Fitting a helical minibinder to a streptococcal PEGA domain

A surface made largely of loops, rich in glycine and greasy side chains, poses an awkward chemical problem. A binder has to cover the hydrophobic groups while also accommodating the exposed backbone between them, whose polar atoms would otherwise hydrogen-bond to water. The target here, a PEGA domain-containing protein from Streptococcus, offered such a surface, with positively charged side chains nearby.

The target sequence, possibly one domain of the full protein, was: MSEITVSRQTGLVGVLMKVNVYINGECVANLSKDETVTLPLPEGLDMVKLYVDQRGAFTRSKEVIVKAGQTAVIKASAMKTLLGIFGKILGIPYLSIEVTD

The starting design, a 76-residue minibinder, was: SSLPERIAEAVFAPLIDEVANNPGATDDAKIKINGAIETRPALYRADVAGGADPREAAQFYKRLLRKDIDRILRAQ

This is the structural model for those sequences.
Amino acid sequence: MSEITVSRQTGLVGVLMKVNVYINGECVANLSKDETVTLPLPEGLDMVKLYVDQRGAFTRSKEVIVKAGQTAVIKASAMKTLLGIFGKILGIPYLSIEVTD
Amino acid sequence: SSLPERIAEAVFAPLIDEVANNPGATDDAKIKINGAIETRPALYRADVAGGADPREAAQFYKRLLRKDIDRILRAQ
């Protein structure tokens, strides 16, 4: 009964790699570009801690609290580095999560 | 969306899909290709903002993105 919605809206940033979704430390989904899923919450819980990561990204996202019925929207931006400025400019994904009702 | 953005989507999306569905592409290659996928359309948009014809610019950057992809896949 209790569930959340997770929507990947990262555009072309990191597009070829799946985004891994963790609820309370357990990976429960791997999202491709523009995927949206509904995920059940663990028995007896009405909120969870959620973060995401992606191979190639700078780091995992900051952790957010998501309550039953809410939507977690995964966003990304491309980070430039000083080393990228010297050579090829490579966008390193920086992942974030926006929670909406 | 604008005509230049629709042209870019029509031109670049098939290349992206081709790599995504390529069983021979390693994760390391895909990470490198992601950089090119971000760079080439951004250069396209800059050229169009500067007055370039969107269709000609899209074909030019499609060709360059194809070359980037082939180079990276060959090197893996």
């Amino acid at each position: 009964m209790s569930e959340i919605t997770v929507s990947r809206q990262t555009g072309l940033v990191g597009v070829l790699m799946k985004v891994n979704v963790y609820i309370n430390g357990e990976c429960v989904a791997n999202l491709s570009k523009d995927e949206t899923v509904t995920l059940p919450l663990p028995e007896g819980l009405d909120m969870v801690k959620l973060y995401v990561d992606q191979r190639g990204a700078f780091t995992r996202s900051k952790e957010v609290i998501v309550k039953a019925g809410q939507t977690a929207v995964i966003k990304a931006s491309a980070m430039k580095t000083l080393l990228g400025i010297f050579g090829k400019i490579l966008g390193i994904p920086y992942l974030s999560i926006e929670v909406t009702d | 969306s604008s005509l230049p953005e629709r042209i870019a989507e029509a031109v670049f999306a098939p290349l992206i899909d081709e790599v995504a569905n390529n069983p021979g592409a390693t994760d390391d290659a895909k990470i490198k290709i992601n950089g090119a996928i971000e760079t080439r359309p951004a250069l396209y948009r800059a050229d169009v903002a500067g007055g370039a014809d969107p269709r000609e610019a899209a074909q030019f950057y499609k060709r360059l993105l194809r070359k980037d992809i082939d180079r990276i896949l060959r090197a893996q």

Nothing was measured in a lab: every structure and every verdict on a mutation was a computed prediction.

In the starting model, two binder helices met the target loop running from Gly11 to Met17. The first helix placed Ile16 on target Val15 and Val19 on target Leu16. The second supplied most of the interface, from Asp27 to Pro41, and also reached target Arg55. Each mutant was built from, and compared with, the best design so far, called the incumbent.

The first mutant combined Ala8→Leu and Ala20→Gly, and the pair was predicted to be helpful. Both sat in the binder's first helix. Ala8 had made no lasting contact, whereas the longer leucine just reached target Leu12; position 20 grazed target Leu16 before and after. Binder Glu9 also settled against Leu12, and Glu38 gained a salt bridge to target Lys80 and a hydrogen bond to target Tyr94. Better cover for Leu12 may have mattered, though neither mutation was tested alone. Both were carried forward in the new incumbent.

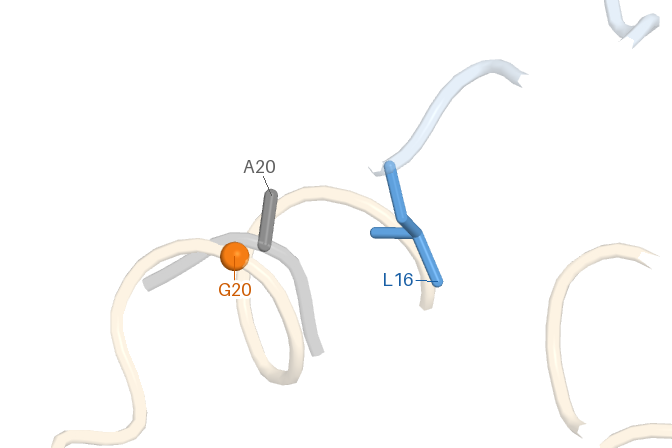
Ala20→Gly beside target Leu16, with the old side chain in gray, the new residue in orange and the target in blue. In every panel, a dashed line is a polar contact in that particular model; the text counts only contacts that most of the models share.

Ile33→Val with Gly35→Pro, both in the second helix, was predicted to be very harmful. Ile33 had rested on target Leu16, Gly35 had no regular partner, and the mutant could not be placed reliably on the target. Valine shortens a hydrophobic contact, while proline lacks the backbone NH that a helix uses for hydrogen bonding, so either could have been responsible.

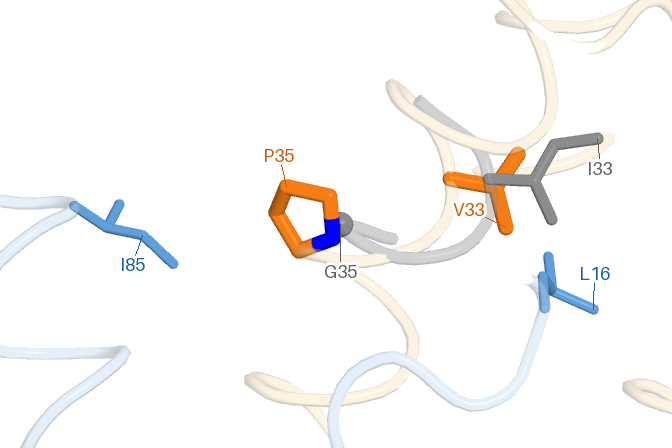
Ile33→Val and Gly35→Pro, with target Leu16 and Ile85.

Pairing Ile31→Gln with Glu38→Tyr was predicted to be harmful. On the second helix, Ile31 had lain against target Met17, Arg55 and Gly56, but glutamine only brushed Met17 and Gly56. Tyr38 kept the contact with target Val13 and traded glutamate's polar links to Gly14, Lys80 and Tyr94 for packing against Gly91 and Pro93, plus a hydrogen bond to the Gly91 backbone. The binder shifted, and its Asp27 stopped packing against Arg55. The new contacts apparently did not repay the losses.

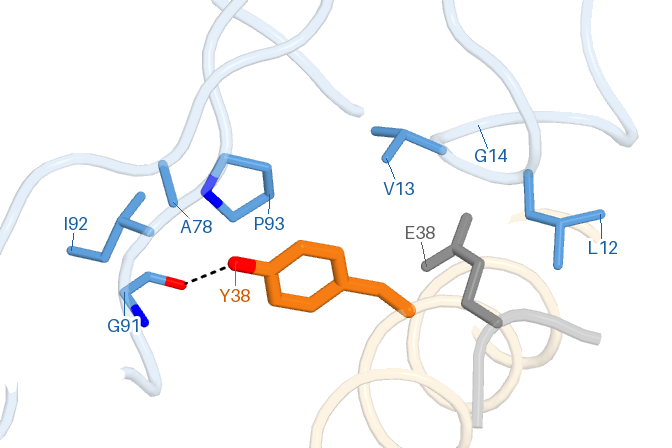
Glu38→Tyr among target residues including Val13, Gly91 and Pro93.

On its own, Glu38→Ile was predicted to be severely harmful. Glutamate had touched target Val13 and made polar contacts with the Gly14 backbone, Lys80 and Tyr94; with isoleucine, no trustworthy arrangement of the complex emerged. A branched, purely hydrophobic side chain cannot hydrogen-bond, which may be why it suited this partly polar spot so poorly.

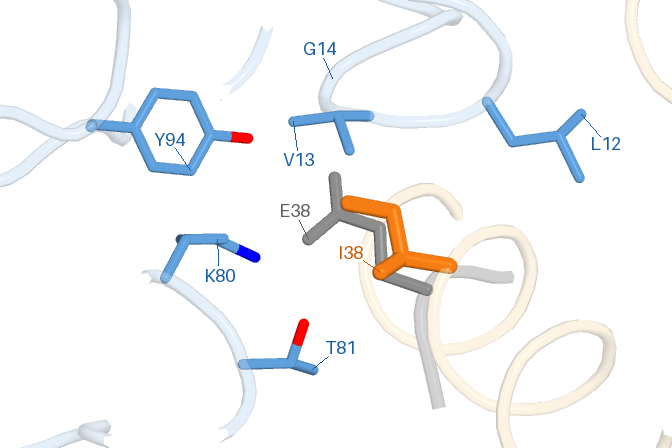
Glu38→Ile laid onto the incumbent's pose, near target Val13, Gly14, Lys80 and Tyr94.

A mutant carrying Val19→Ile and Asn34→Ser was predicted to be very harmful too. Val19 had leaned on target Leu16 from the first helix, while Asn34, on the second, lay against Gly14 and Leu16 and hydrogen-bonded to the backbone of Val15 and Leu16. The mutant's position on the target was uncertain. Serine may be too short to replace the asparagine amide, but the added bulk at position 19 could also have contributed.

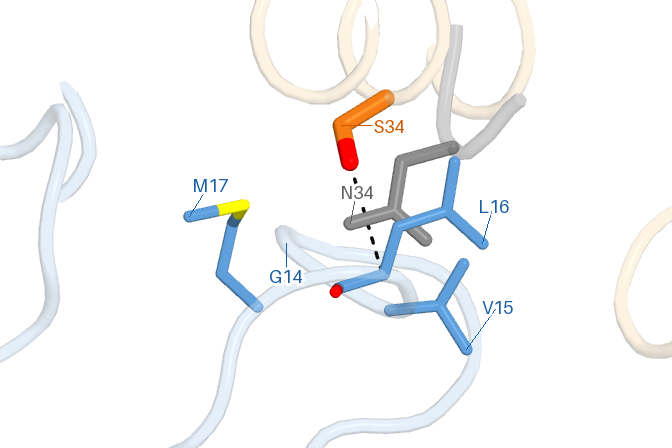
Asn34→Ser beside target Gly14, Val15, Leu16 and Met17.

The prediction for Asp27→Ser was that it would be strongly harmful. Near the start of the second helix, the aspartate had pressed against target Met17 and Arg55 and formed a salt bridge with the arginine. Small, neutral serine merely skimmed both, and farther along the helix Glu38 lost its links to target Lys80 and Tyr94. The likeliest reading was that Arg55 favored a negative charge at this position.

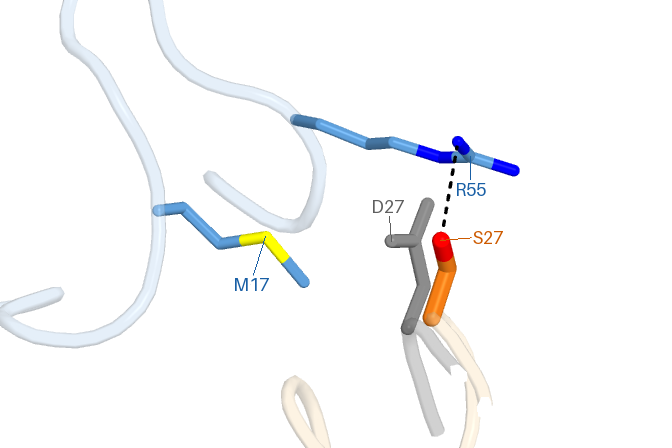
Asp27→Ser with target Met17 and Arg55.

Tested alone, Ile31→Gln was predicted to be harmful. Glutamine held on to target Met17 but gave up Arg55 and Gly56, and binder Glu38 lost its hydrogen bond to target Tyr94. A hydrophobic side chain probably fits better between methionine and the carbon stem of arginine. This mutation could account for the earlier setback with Glu38→Tyr, so the tyrosine's own effect remained unclear.

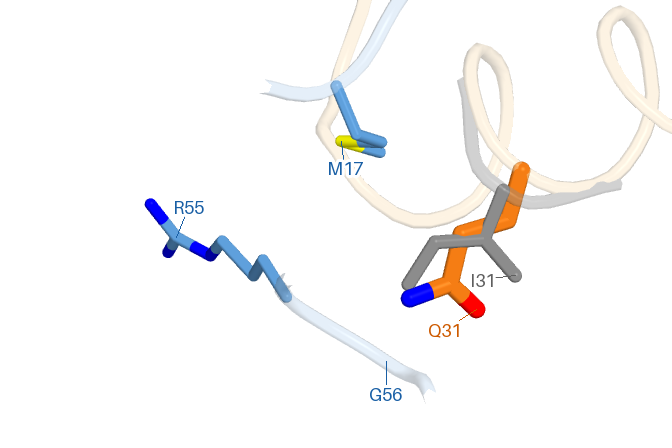
Ile31→Gln with target Met17, Arg55 and Gly56.

Together, Lys32→Ser and Asp53→Ser were predicted to be harmless, leaving the design about level. Position 32 lay in the second helix and position 53 in a binder loop, and neither engaged the target steadily before or after. Binder Glu38 lost its links to target Lys80 and Tyr94 at no evident cost, suggesting that they were dispensable. With nothing gained, the incumbent stayed.

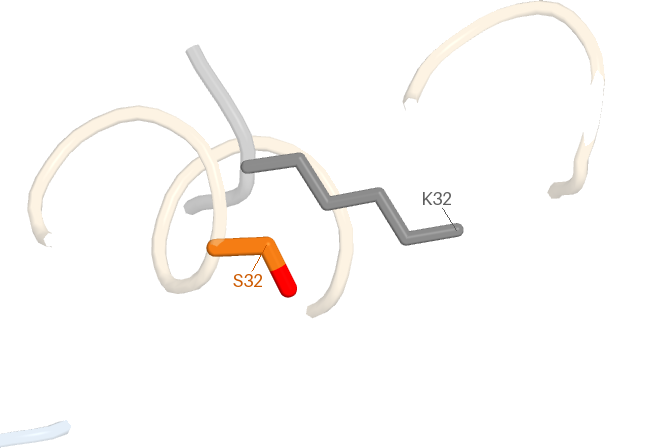
Lys32→Ser, with no target residue close enough to be drawn.

Ile33→Lys was predicted to be highly harmful. The isoleucine had helped cover target Leu16, and the lysine mutant found no dependable docking position. Putting a charge against a leucine, where it would shed water without gaining a partner, was a plausible cause.

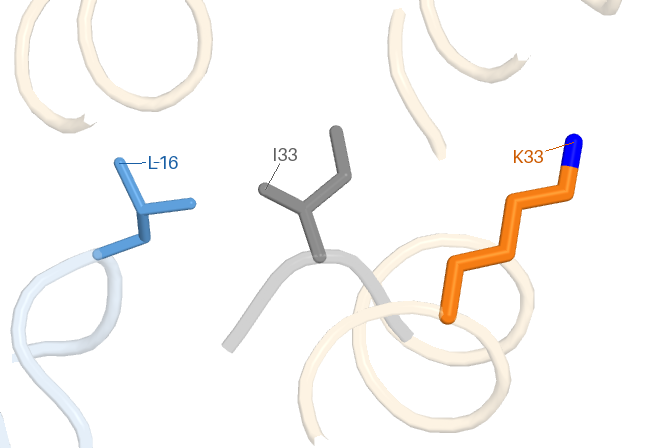
Ile33→Lys laid onto the incumbent's pose, beside target Leu16.

Combining Gly35→Pro with Arg40→His was predicted to be very harmful. Neither of these second-helix positions had been in steady contact with the target; afterwards the proline grazed target Ile85 and the histidine stayed clear. Elsewhere, binder Glu9 left target Leu12, Asn34 lost its hydrogen bond to the target's Val15 backbone, and Glu38 lost its bond to target Tyr94. Such scattered losses would fit a helix distorted by proline, as would the earlier Pro35 mutant, although proline was never tested alone.

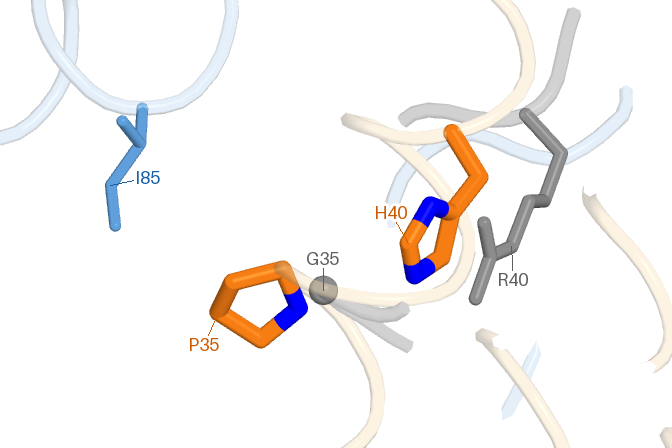
Gly35→Pro and Arg40→His, with target Ile85.

The mutant with Glu9→Ile and Asn34→Phe was also predicted to be severely harmful. Glu9 had lain against target Leu12 and Asn34 had bonded to the target loop's backbone, but the new complex was too uncertain to read contacts from. Phenylalanine puts a large ring with no hydrogen-bonding groups where a small amide had fitted. That made it a reasonable suspect, without clearing Ile9.

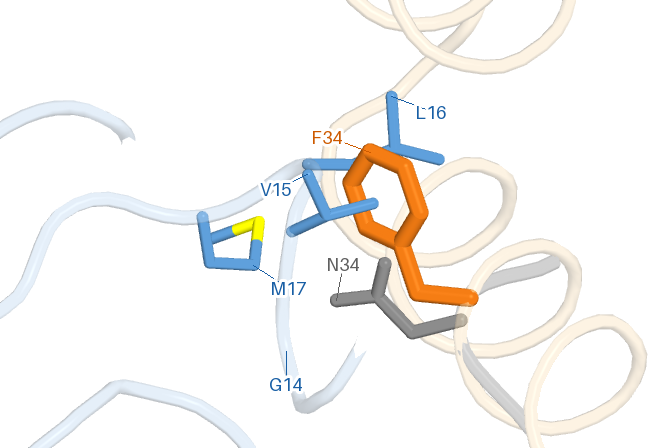
Asn34→Phe laid onto the incumbent's pose, with target Gly14, Val15, Leu16 and Met17.

For Ile16→Tyr plus Ile31→Gln, the predicted effect was strongly harmful. The isoleucines had covered target Val15 and the patch around Met17, respectively, and without them the binder had no well-defined placement. Since Ile31→Gln alone had done less damage, the tyrosine probably added to it, perhaps by crowding the first helix against the target loop.

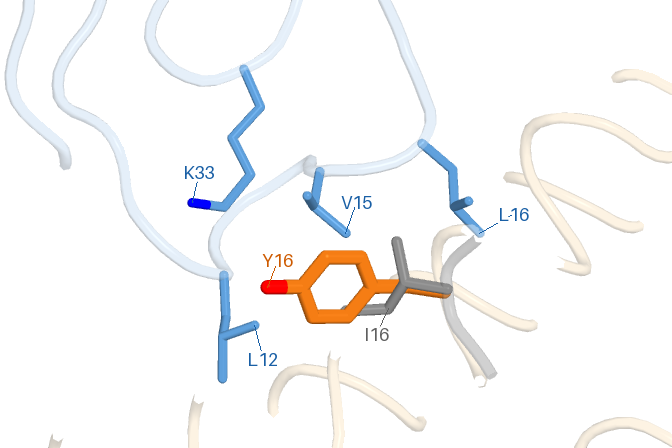
Ile16→Tyr laid onto the incumbent's pose, with target Leu12, Val15, Leu16 and Lys33.

Glu38→Asp was predicted to be harmless, with no clear change either way. The shorter acid kept the contact with target Val13 and the hydrogen bond to the Gly14 backbone, and met Gly91 in place of Lys80 and Tyr94. Binder Asp28 gained a salt bridge to target Arg55, Asn34 a hydrogen bond to the Gly14 backbone, and Thr39 a contact with target Leu90, while Ile37 left target Leu16. Either acid seemed able to serve the loop backbone, and the incumbent kept its glutamate.

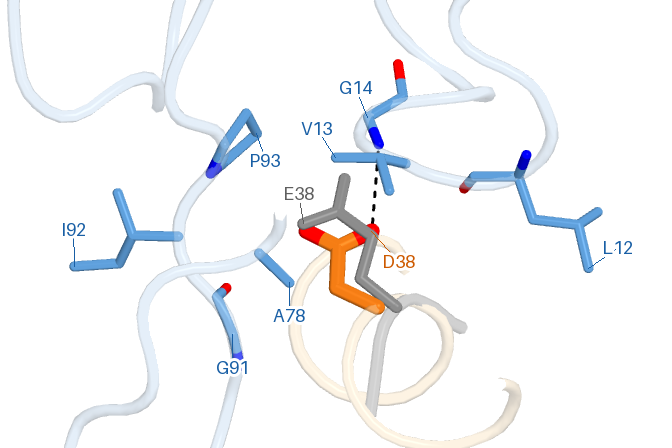
Glu38→Asp, with the old binder laid onto the new pose, near target Val13, Gly14 and Gly91.

Making Ile31→Ala and Glu38→Thr together was predicted to be very harmful. Alanine retained only a faint touch on target Met17, and threonine lay against target Pro93 with none of glutamate's former contacts. Binder Leu43 picked up target Lys88, but Asp27 no longer packed against Arg55. Shorter side chains seemed to loosen the second helix in two places, and the blame could not be divided.

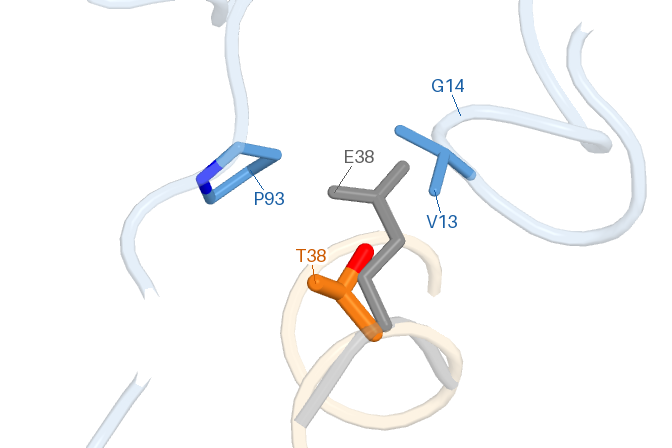
Glu38→Thr, with the old binder laid onto the new pose, near target Val13, Gly14 and Pro93.

Pro41→Val was predicted to be very helpful. At this position on the second helix, old and new residues alike only grazed target Leu12. Binder Glu38 gained packing against target Ala78 and Gly91, and its backbone hydrogen bond now went to Val13 instead of Gly14, while binder Ile37 drew away from Leu12 and Leu16. These contacts did not readily explain so large a gain. Removing proline restores a backbone NH and may have let the helix sit more comfortably. This mutant became the incumbent.

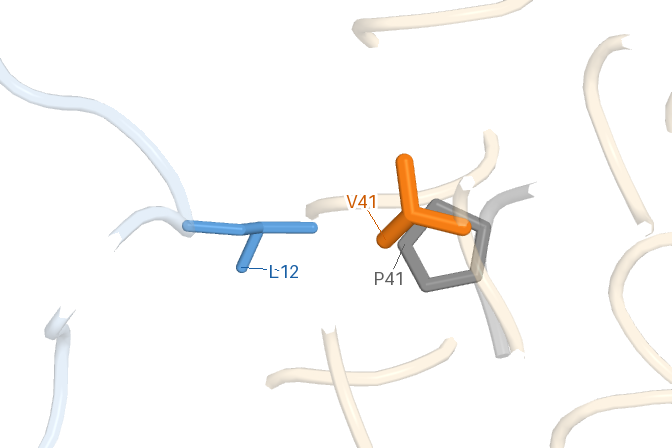
Pro41→Val beside target Leu12.

On that background, Ile31→Asp with Glu38→Phe was predicted to be highly harmful. Asp31 formed a salt bridge with target Arg55 but abandoned Met17 and Gly56. Phe38 kept target Val13, Ala78 and Gly91 and added Ile92 and Pro93, yet lost the hydrogen bond to the Val13 backbone. Binder Phe12, Ile37 and Val41 also closed in on target Leu12. The extra contacts apparently could not make up for the lost hydrophobic fit at 31, the lost hydrogen bond at 38, or both.

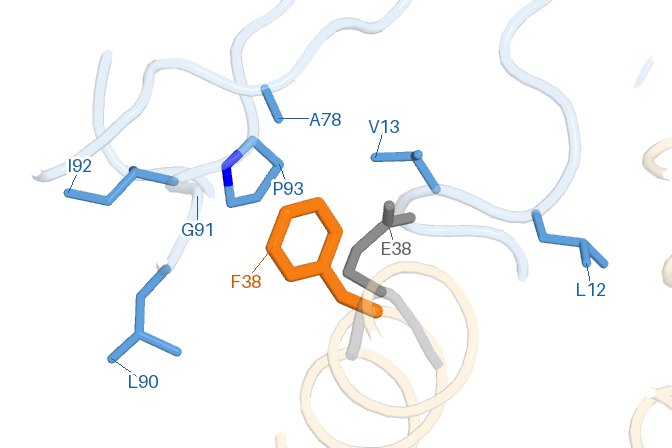
Glu38→Phe among target residues including Val13, Ala78, Gly91, Ile92 and Pro93.

The single mutation Ile16→Trp was predicted to be very harmful. Where isoleucine had met only target Val15, tryptophan spread across Leu12, Val15, Leu16 and Lys33. Binder Val41 gained firmer contact with Leu12, and Glu38 lost target Ala78. The contacts alone did not explain the drop, but as with tyrosine here, a large ring may have disturbed the seating of the helices.

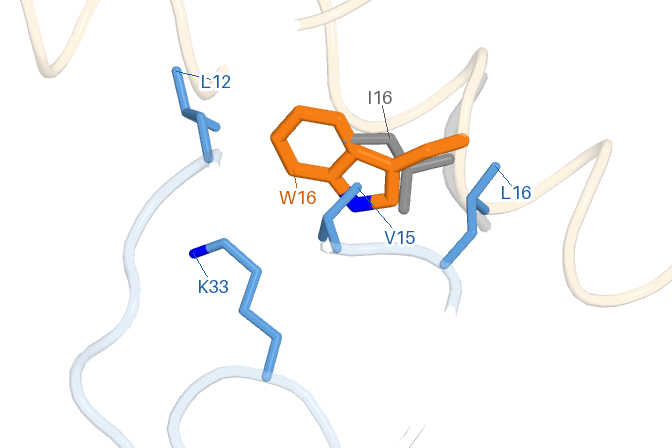
Ile16→Trp with target Leu12, Val15, Leu16 and Lys33.

The best design overall carried Ala8→Leu, Ala20→Gly and Pro41→Val. It was predicted to be far better than the start, with a confidently modelled interface.

Its sequence was: SSLPERILEAVFAPLIDEVGNNPGATDDAKIKINGAIETRVALYRADVAGGADPREAAQFYKRLLRKDIDRILRAQ

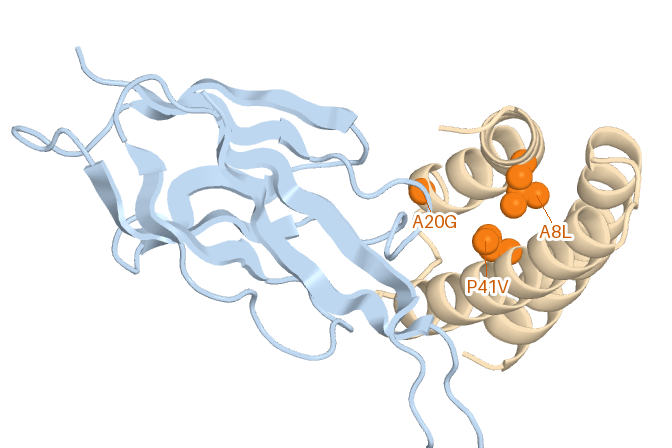
The whole final complex, with the target in pale blue, the binder in pale orange and the side chains that differ from the start as orange spheres.

The predictions favored a binder that covered the target's greasy loop with medium-sized aliphatic side chains: Leu8 on target Leu12, Ile16 on Val15, Val19 and Ile33 on Leu16, and Ile31 against Met17, Arg55 and Gly56. Binder Lys30 added cover over Leu16 and Met17. Among these, they favored polar groups that could bond to the loop's backbone, namely asparagine at 34, though it was only changed in pairs, and an acid at 38, where glutamate and aspartate did about equally well. Binder acids also met the target's positive charges, with Asp27 on Arg55 and, less directly tested, Glu9 on Lys33. At position 41, valine was much preferred to proline.

The predictions argued against large aromatic rings at binder position 16, loss of the acid at 27, a polar residue at 31, lysine at 33 and isoleucine at 38. Paired mutations also cast doubt on alanine at 31 and proline at 35. Touching more of the target was not enough: the favored designs kept hydrophobic side chains of modest size on the greasy patches and hydrogen-bonding partners on the exposed backbone.